How can one small protein suit a surface that mixes oily side chains with charges of both signs? This site has helices bearing both hydrophobic and basic residues, along with loops that carry aspartates, and covering any charge costs it some of its water. The target is a CopZ zinc binding domain-containing protein from Anatilimnocola, and the binder is a helical minibinder of 94 residues.

Target sequence: MNKAFTREPDADDVLCPKCGASGDAVPEAAVSSYVSAELRKKLSDTVYFCSTTSCPVAYFDAMEGAIEAAALNQPIYPKDPAAPICGCFGFKLEDIEDDAAEAVPRRIRELLAKSKSPAAHCSSAAPNGRCCLPEVQRLYFRLKSQASRG

Starting binder: NEEDMYLLMQILYEDIYEELRRIKRKVRRRRRRDKDDEEAEEEEKEIEEEMRRVERKMRLMFYIMMGMDPGEEEDFVDPEDIKILKKLKKLVKQ

The two are predicted to dock like this:
């Protein structure tokens, strides 16, 4: 391990300037849903999303430019846990909590039925531009495991 | 309990997926530095295929847990994953 600097600077490894979490590039349509045109000019062409709940930075670029969640057009998940996880259908963390606590996961079933449409559109509706179903799945399984006394 | 086994397998697959994602990022860094690195290109493709395989298994478990038809898929549960799950259960009992 290099004692002067513990890691090599790397242009491919784009890190949140506040918390150091790495991000994947976010489609412009998704960025435009949350970032005003005026603020968008402060970031370079490629924008990344910081998904760390406790970090105030929402969007950043490779040049350490950053836009905080407080400056966005609307609340953004996971910084605001009440904000929709997926903007396509307004699906929220509390919907998952309710389904995990109930015998029948009716809200997630409805989401899955709606998302079978070939017009699935998360590239413009989700904070990170990715489909919300993997996140919904992950949260449900973790919450369900906790509810089963695990 | 079968439901508990599916929940533990989901958590295991999520951990594997995130590790593959981290490795993919490292391989992409190598490719950017040397665009003629055929080994790195093949490695990235292999990682992506494995990520798709893991994601598909997670999705199948999700549909089954939801009581919905996942469609016909080849393998739902890999015997190797069952061995890992048994090992994890033994460690948790401590």
């Amino acid at each position: 391990m290099n004692k002067a600097f513990t890691r090599e600077p790397d242009a491919d490894d784009v890190l949140c300037p506040k918390c150091g979490a790495s991000g994947d590039a976010v489609p412009e349509a998704a960025v435009s849903s949350y970032v005003s045109a005026e603020l968008r000019k402060k970031l370079s062409d490629t924008v990344y999303f910081c998904s760390t709940t406790s970090c105030p930075v929402a969007y950043f670029d490779a040049m350490e430019g950053a836009i905080e969640a407080a400056a966005l057009n609307q609340p953004i998940y996971p910084k605001d846990p009440a904000a929709p996880i997926c903007g396509c259908f307004g699906f929220k963390l509390e919907d998952i909590e309710d389904d995990a606590a109930e015998a029948v996961p009716r809200r997630i079933r409805e989401l899955l039925a709606k998302s079978k449409s070939p017009a699935a559109h998360c590239s413009s509706a989700a904070p990170n531009g990715r489909c919300c179903l993997p996140e919904v799945q992950r949260l449900y399984f973790r919450l369900k495991s906790q509810a089963s006394r695990g | 309990n079968e439901e508990d086994m599916y929940l533990l397998m989901q958590i295991l697959y999520e951990d594997i997926y995130e590790e593959l994602r981290r490795i993919k990022r490292k391989v992409r860094r190598r490719r950017r530095r040397d665009k003629d690195d055929e080994e790195a290109e093949e490695e990235e493709k292999e990682i992506e295929e494995e990520m798709r395989r893991v994601e598909r298994k997670m999705r199948l478990m999700f549909y089954i847990m939801m009581g919905m038809d996942p469609g016909e898929e080849e393998d739902f549960v890999d015997p190797e994953d069952i061995k890992i799950l048994k090992k994890l259960k033994k460690l948790v009992k401590q």

All structures and binding outcomes here are computer predictions, not measurements. Every mutation is in the binder, and each trial is built on and compared with the current lead, initially the starting design.

## Trial 1

What follows from replacing an arginine in each of the first two helices, with R28Q and R59T? The modelled interface improves, and both mutations are kept. Position 28 trades a glancing contact with target Asp12 for one with Ala25, and position 59 similarly moves from Gln137 to Leu133. The binder resettles: its Tyr17 hydrogen-bonds to target Arg130, while its Arg25 and Arg29 form salt bridges with Asp13 and Asp12. The benefit may therefore be indirect.

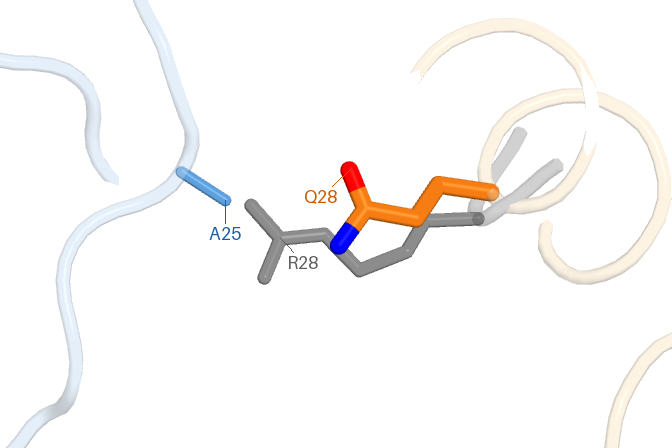
R28Q near target Ala25, with the old binder laid onto the new pose; the old side chain is gray, the new one orange and target residues blue. Only one of the repeated predictions is pictured each time, with dashes for its possible hydrogen bonds; the discussion ignores those that don't recur across predictions.

## Trial 2

How do R32W and M68N fare? They bring a predicted loss. Binder Arg32 hydrogen-bonds to target Tyr48, whereas tryptophan finds no lasting partner. In the loop, Asn68 bonds to the backbone of target Arg109 but lacks methionine's contact with Ala113. The shifted binder also loses Tyr17's bond to Arg130, so several causes are possible.

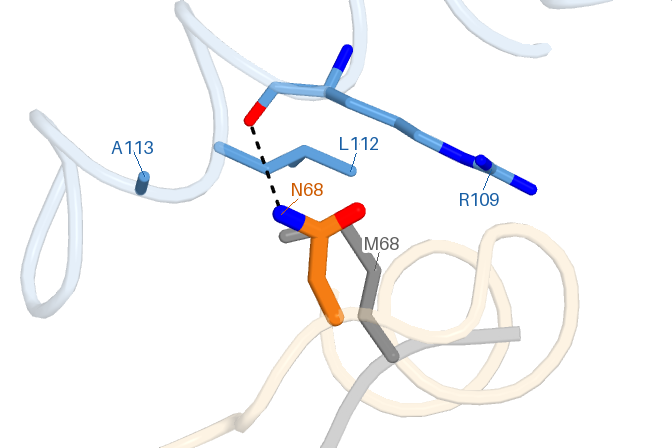
M68N with target Arg109, Leu112 and Ala113.

## Trial 3

What about Y17W with M65I? The pair is predicted to be neutral, so the current lead stays. Trp17 still rests against target Arg130, without tyrosine's hydrogen bond, and binder Glu55 gains a salt bridge to that arginine, perhaps compensating. Ile65, like methionine, offers a nonpolar surface to target Phe141.

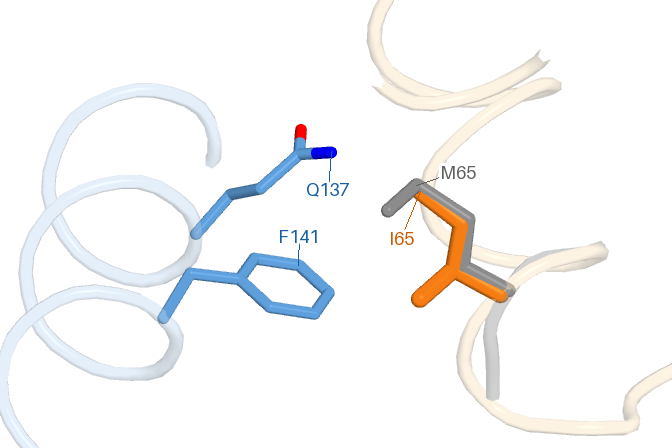
M65I with target Gln137 and Phe141.

## Trial 4

What do E14L and M66Y do? Computed binding goes down, and the variant cannot be placed reliably. Leucine cannot reproduce Glu14's salt bridge to target Arg138. Flexible Met66 fits among target Pro105, Ile108, Leu112, Tyr140 and Phe141, where a rigid ring may be awkward. Either mutation could be responsible.

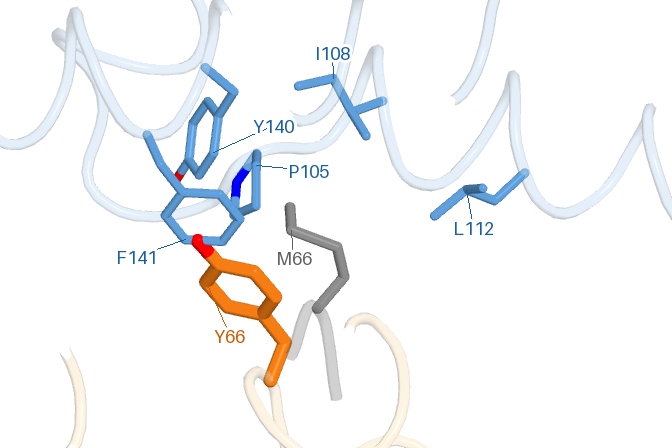
M66Y, laid onto the earlier pose, with target Pro105, Ile108, Leu112, Tyr140 and Phe141.

## Trial 5

Where do M61S and F62H, adjacent on helix 2, lead? To a large predicted loss, with no dependable placement. Met61 only brushes target Gln137, but Phe62 lies against Ile108, Leu112, Val136, Gln137 and Phe141. A polar histidine on this mostly oily patch is the likelier culprit.

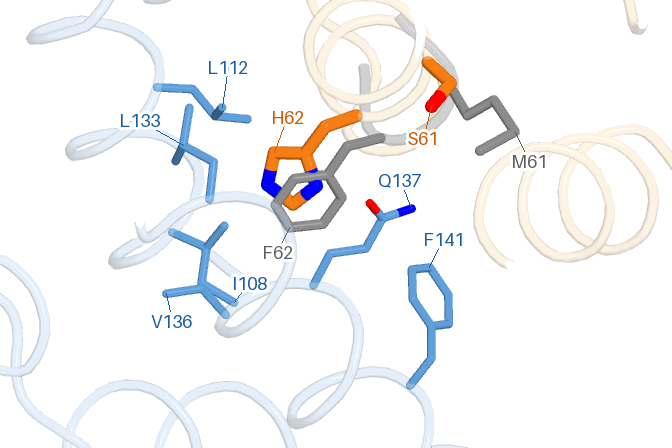
F62H and M61S with target Ile108, Leu112, Val136, Gln137 and Phe141.

## Trial 6

How does F62T combine with M65W? The modelled interface deteriorates sharply, and the binder's position becomes uncertain. Short, polar threonine probably cannot cover the patch beneath Phe62, in keeping with the histidine result. Tryptophan also adds bulk where Met65 meets target Phe141, and its effect cannot be separated out.

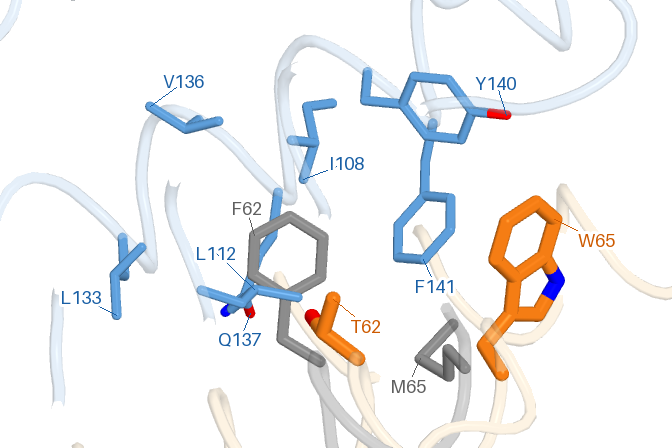
F62T and M65W with target Ile108, Leu112, Tyr140 and Phe141.

## Trial 7

What happens with R25L and R29L on helix 1? The variant underperforms in silico, without a trustworthy pose. In the current lead, Arg25 pairs with target Asp13 and Asp24, and Arg29 with Asp12. Leucines offer these acidic loops neither charge nor hydrogen bonds, a plausible reason for the decline.

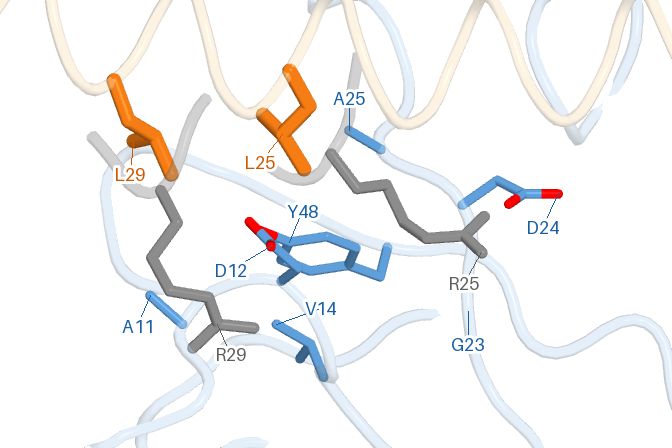
R25L and R29L with target Asp12, Val14, Asp24 and Tyr48.

## Trial 8

What is the effect of Q28S and Y63K? They are predicted to be deleterious, and the binding mode is unresolved. Gln28 only grazes target Ala25. Tyr63 has more to lose, lying against target Leu112 and Lys116 and hydrogen-bonding to the Leu112 backbone. Lysine removes the ring and may repel Lys116.

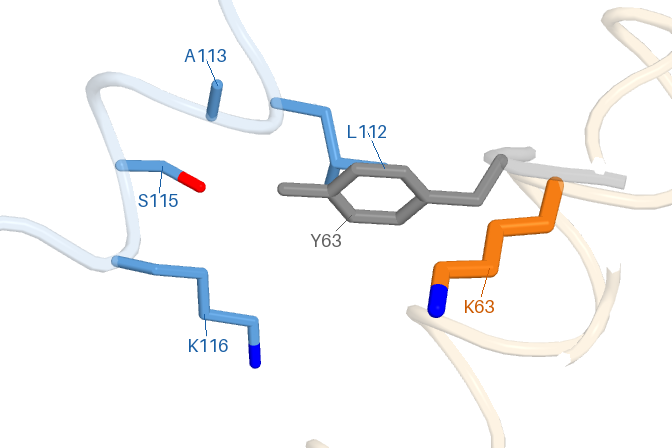
Y63K with target Leu112, Ala113, Ser115 and Lys116.

## Trial 9

How does the binder respond to the aromatic mutations R29Y and M68W? Computed binding falls, and no reliable arrangement emerges. Tyrosine, like leucine earlier, cannot make Arg29's salt bridge to target Asp12. Tryptophan may also fit poorly where Met68 meets target Arg109, Leu112 and Ala113.

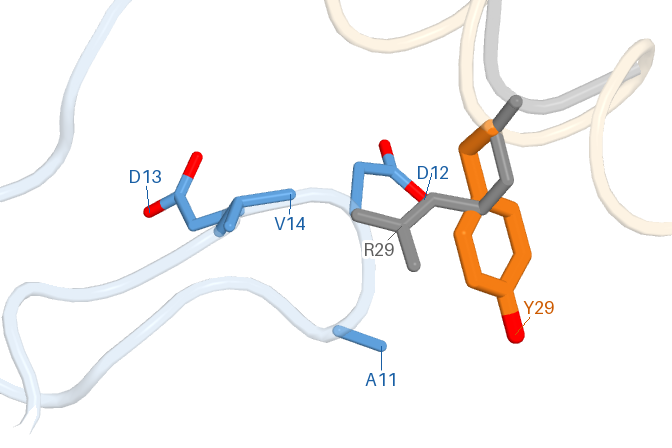
R29Y with target Ala11, Asp12, Asp13 and Val14.

## Trial 10

What comes of F62M with M65Y? There is a predicted gain, and both pass into the current lead. Met62 retains most of phenylalanine's partners, exchanging target Val136 for Tyr140. Tyr65 keeps the Phe141 contact, and both touches and hydrogen-bonds to Tyr140. As the pose shifts, binder Asp4 engages target Ser145 and Arg149, while Tyr17 loses its bond to Arg130.

Neither mutation is tested alone, but taken with trials 5 and 6, the result suggests that position 62 needs a sizeable nonpolar side chain, aromatic or not.

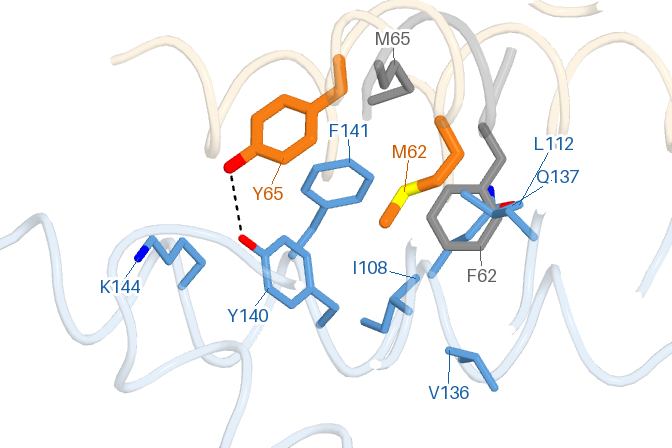
F62M and M65Y with target Ile108, Leu112, Tyr140 and Phe141.

## Trial 11

What does Y13M do alone? It outperforms the current lead by a wide margin in silico and takes its place. Tyr13 has no persistent target contact, whereas Met13 settles against Phe141, probably because a flexible chain can adapt to that ring. Helix 1 repositions, bringing binder Glu3 to target Ser148 and Tyr6 to Lys144 and Ser145, while Asp4 gives up its polar contacts.

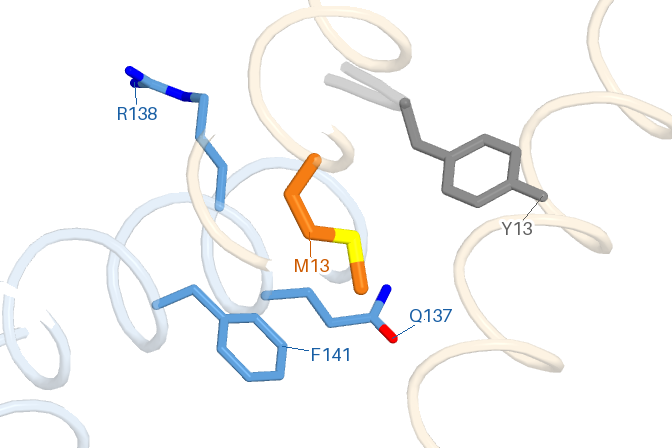
Y13M with target Gln137, Arg138 and Phe141, the old binder laid onto the new pose.

## Trial 12

How do M9L and Q10A compare? Computed binding drops steeply. Met9 touches target Phe141, but Leu9 has no stable partner. Gln10 lies along target Phe141, Arg142 and Ser145, hydrogen-bonding to the serine, while Ala10 merely skims Gln137 and Arg138. Lost reach may explain why the start of helix 1 slips back toward its previous contacts.

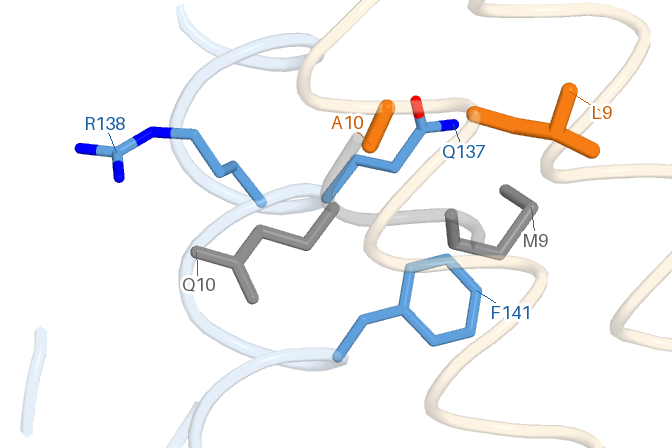
Q10A and M9L with target Gln137, Arg138 and Phe141, the old binder laid onto the new pose.

## Trial 13

What results from E2K and I64A? The pair is predicted to be strongly deleterious. Neither position contacts the target consistently, before or after, so direct contacts do not explain this. The pose moves, and binder Tyr6 leaves target Lys144 and Ser145; altered charge or packing within the binder might be involved.

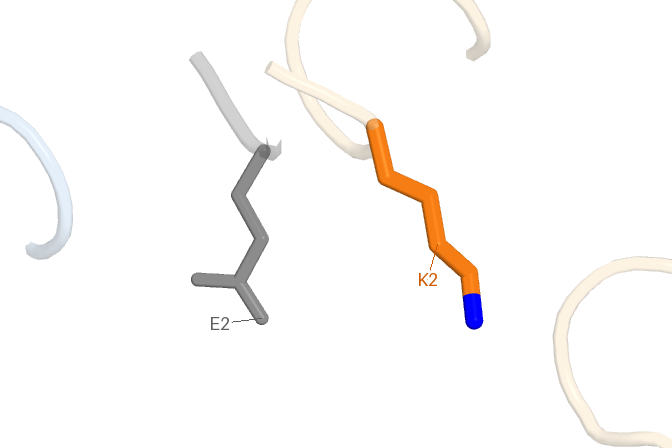
E2K, with the old binder laid onto the new pose and no target residue close enough to draw.

## Trial 14

What does E73Y, on helix 3, change? The modelled interface deteriorates greatly, leaving the pose in doubt. Glu73 forms a salt bridge with target Lys116, which uncharged tyrosine cannot replace. As the sole mutation, it carries the loss, most simply explained by the missing charge pair.

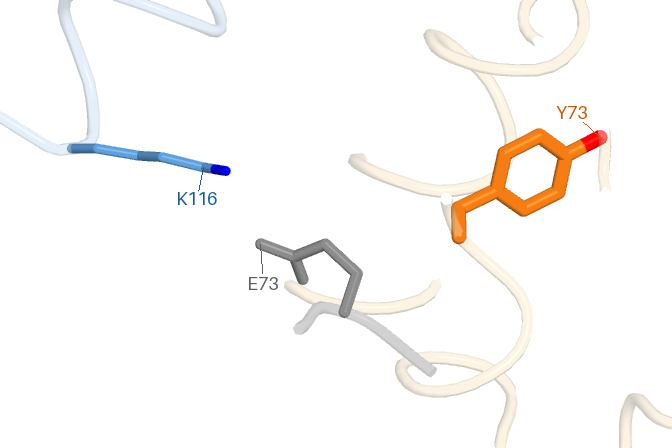
E73Y, laid onto the earlier pose, with target Lys116.

## Trial 15

How do M58Q and Y65E perform? The predicted loss is large, and the binder finds no convincing placement. Met58 rests on target Pro134 and Gln137; Tyr65 covers Pro105, Tyr140 and Phe141. Both replacements are more polar, and glutamate would probably be costly to strip of water against those rings.

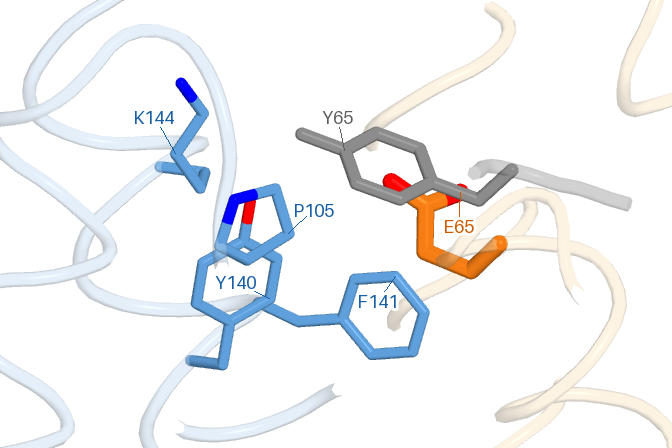
Y65E with target Pro105, Tyr140, Phe141 and Lys144.

## Trial 16

What follows from K24N and Q28N? The variant underperforms heavily in silico. Binder Lys24's salt bridge to target Asp24 becomes a hydrogen bond, and Asn28 keeps a backbone bond to target Gly23 but leaves Ala25 for Tyr48. Binder Arg25 also loses its bridge to Asp24. The weakened charge pairing probably outweighs any relief from removing lysine near target Arg130.

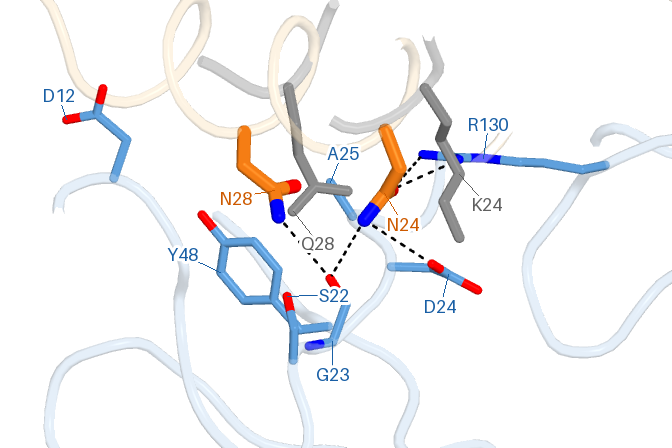
Q28N and K24N with target Gly23, Asp24, Ala25, Tyr48 and Arg130.

## Trial 17

What is the effect of E14D with M58F? Computed binding goes down markedly. Glu14 bridges target Arg138 and Arg142, while the shorter aspartate reaches only Arg142. Phe58 keeps methionine's partners, target Pro134 and Gln137. This points toward position 14, although the ring's bulk may also matter.

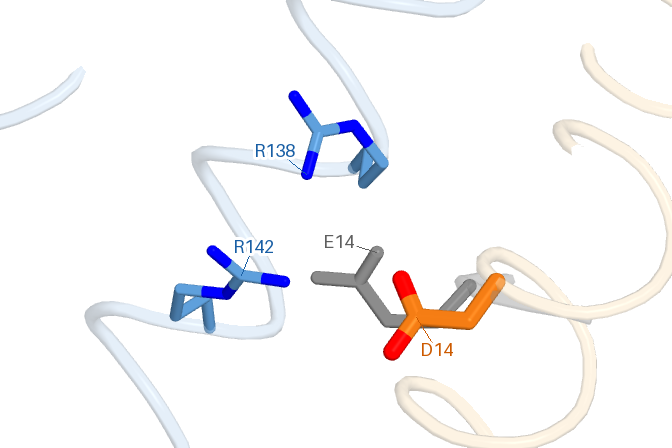
E14D with target Arg138 and Arg142.

## What this target wants

The best design comes from trial 11 and carries Y13M, R28Q, R59T, F62M and M65Y. It far outperforms the start in silico, with a confidently modelled interface.

Final binder: NEEDMYLLMQILMEDIYEELRRIKRKVQRRRRRDKDDEEAEEEEKEIEEEMRRVERKMTLMMYIYMGMDPGEEEDFVDPEDIKILKKLKKLVKQ

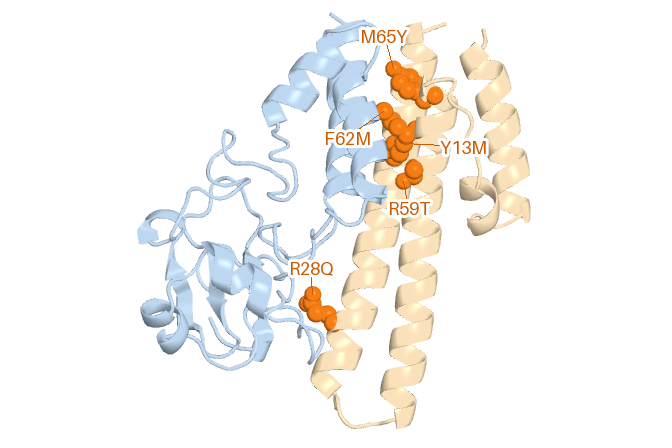
The final complex, with the target pale blue, the binder pale orange and side chains that differ from the start as orange spheres.

The predictions favor a nonpolar center around target Phe141, Tyr140, Ile108 and Leu112. Methionine at binder position 13 has the clearest individual support. Position 62 suits methionine or phenylalanine, and position 65 a hydrophobic side chain, with tyrosine adding a hydrogen bond. Met9, Gln10, Met58, Tyr63, Met66 and Met68 complete this surface, though they are tested only in paired mutations.

Around that center, the predictions favor long, complementary charges: binder Glu14 for target Arg138 and Arg142, Glu73 for Lys116, and basic residues at positions 24, 25, 29 and 32 for the loops bearing Asp12 and Asp24. They disfavor polar replacements on the oily patch, shortening or neutralizing the side chains that form salt bridges, and assuming that a residue without target contacts is free to change.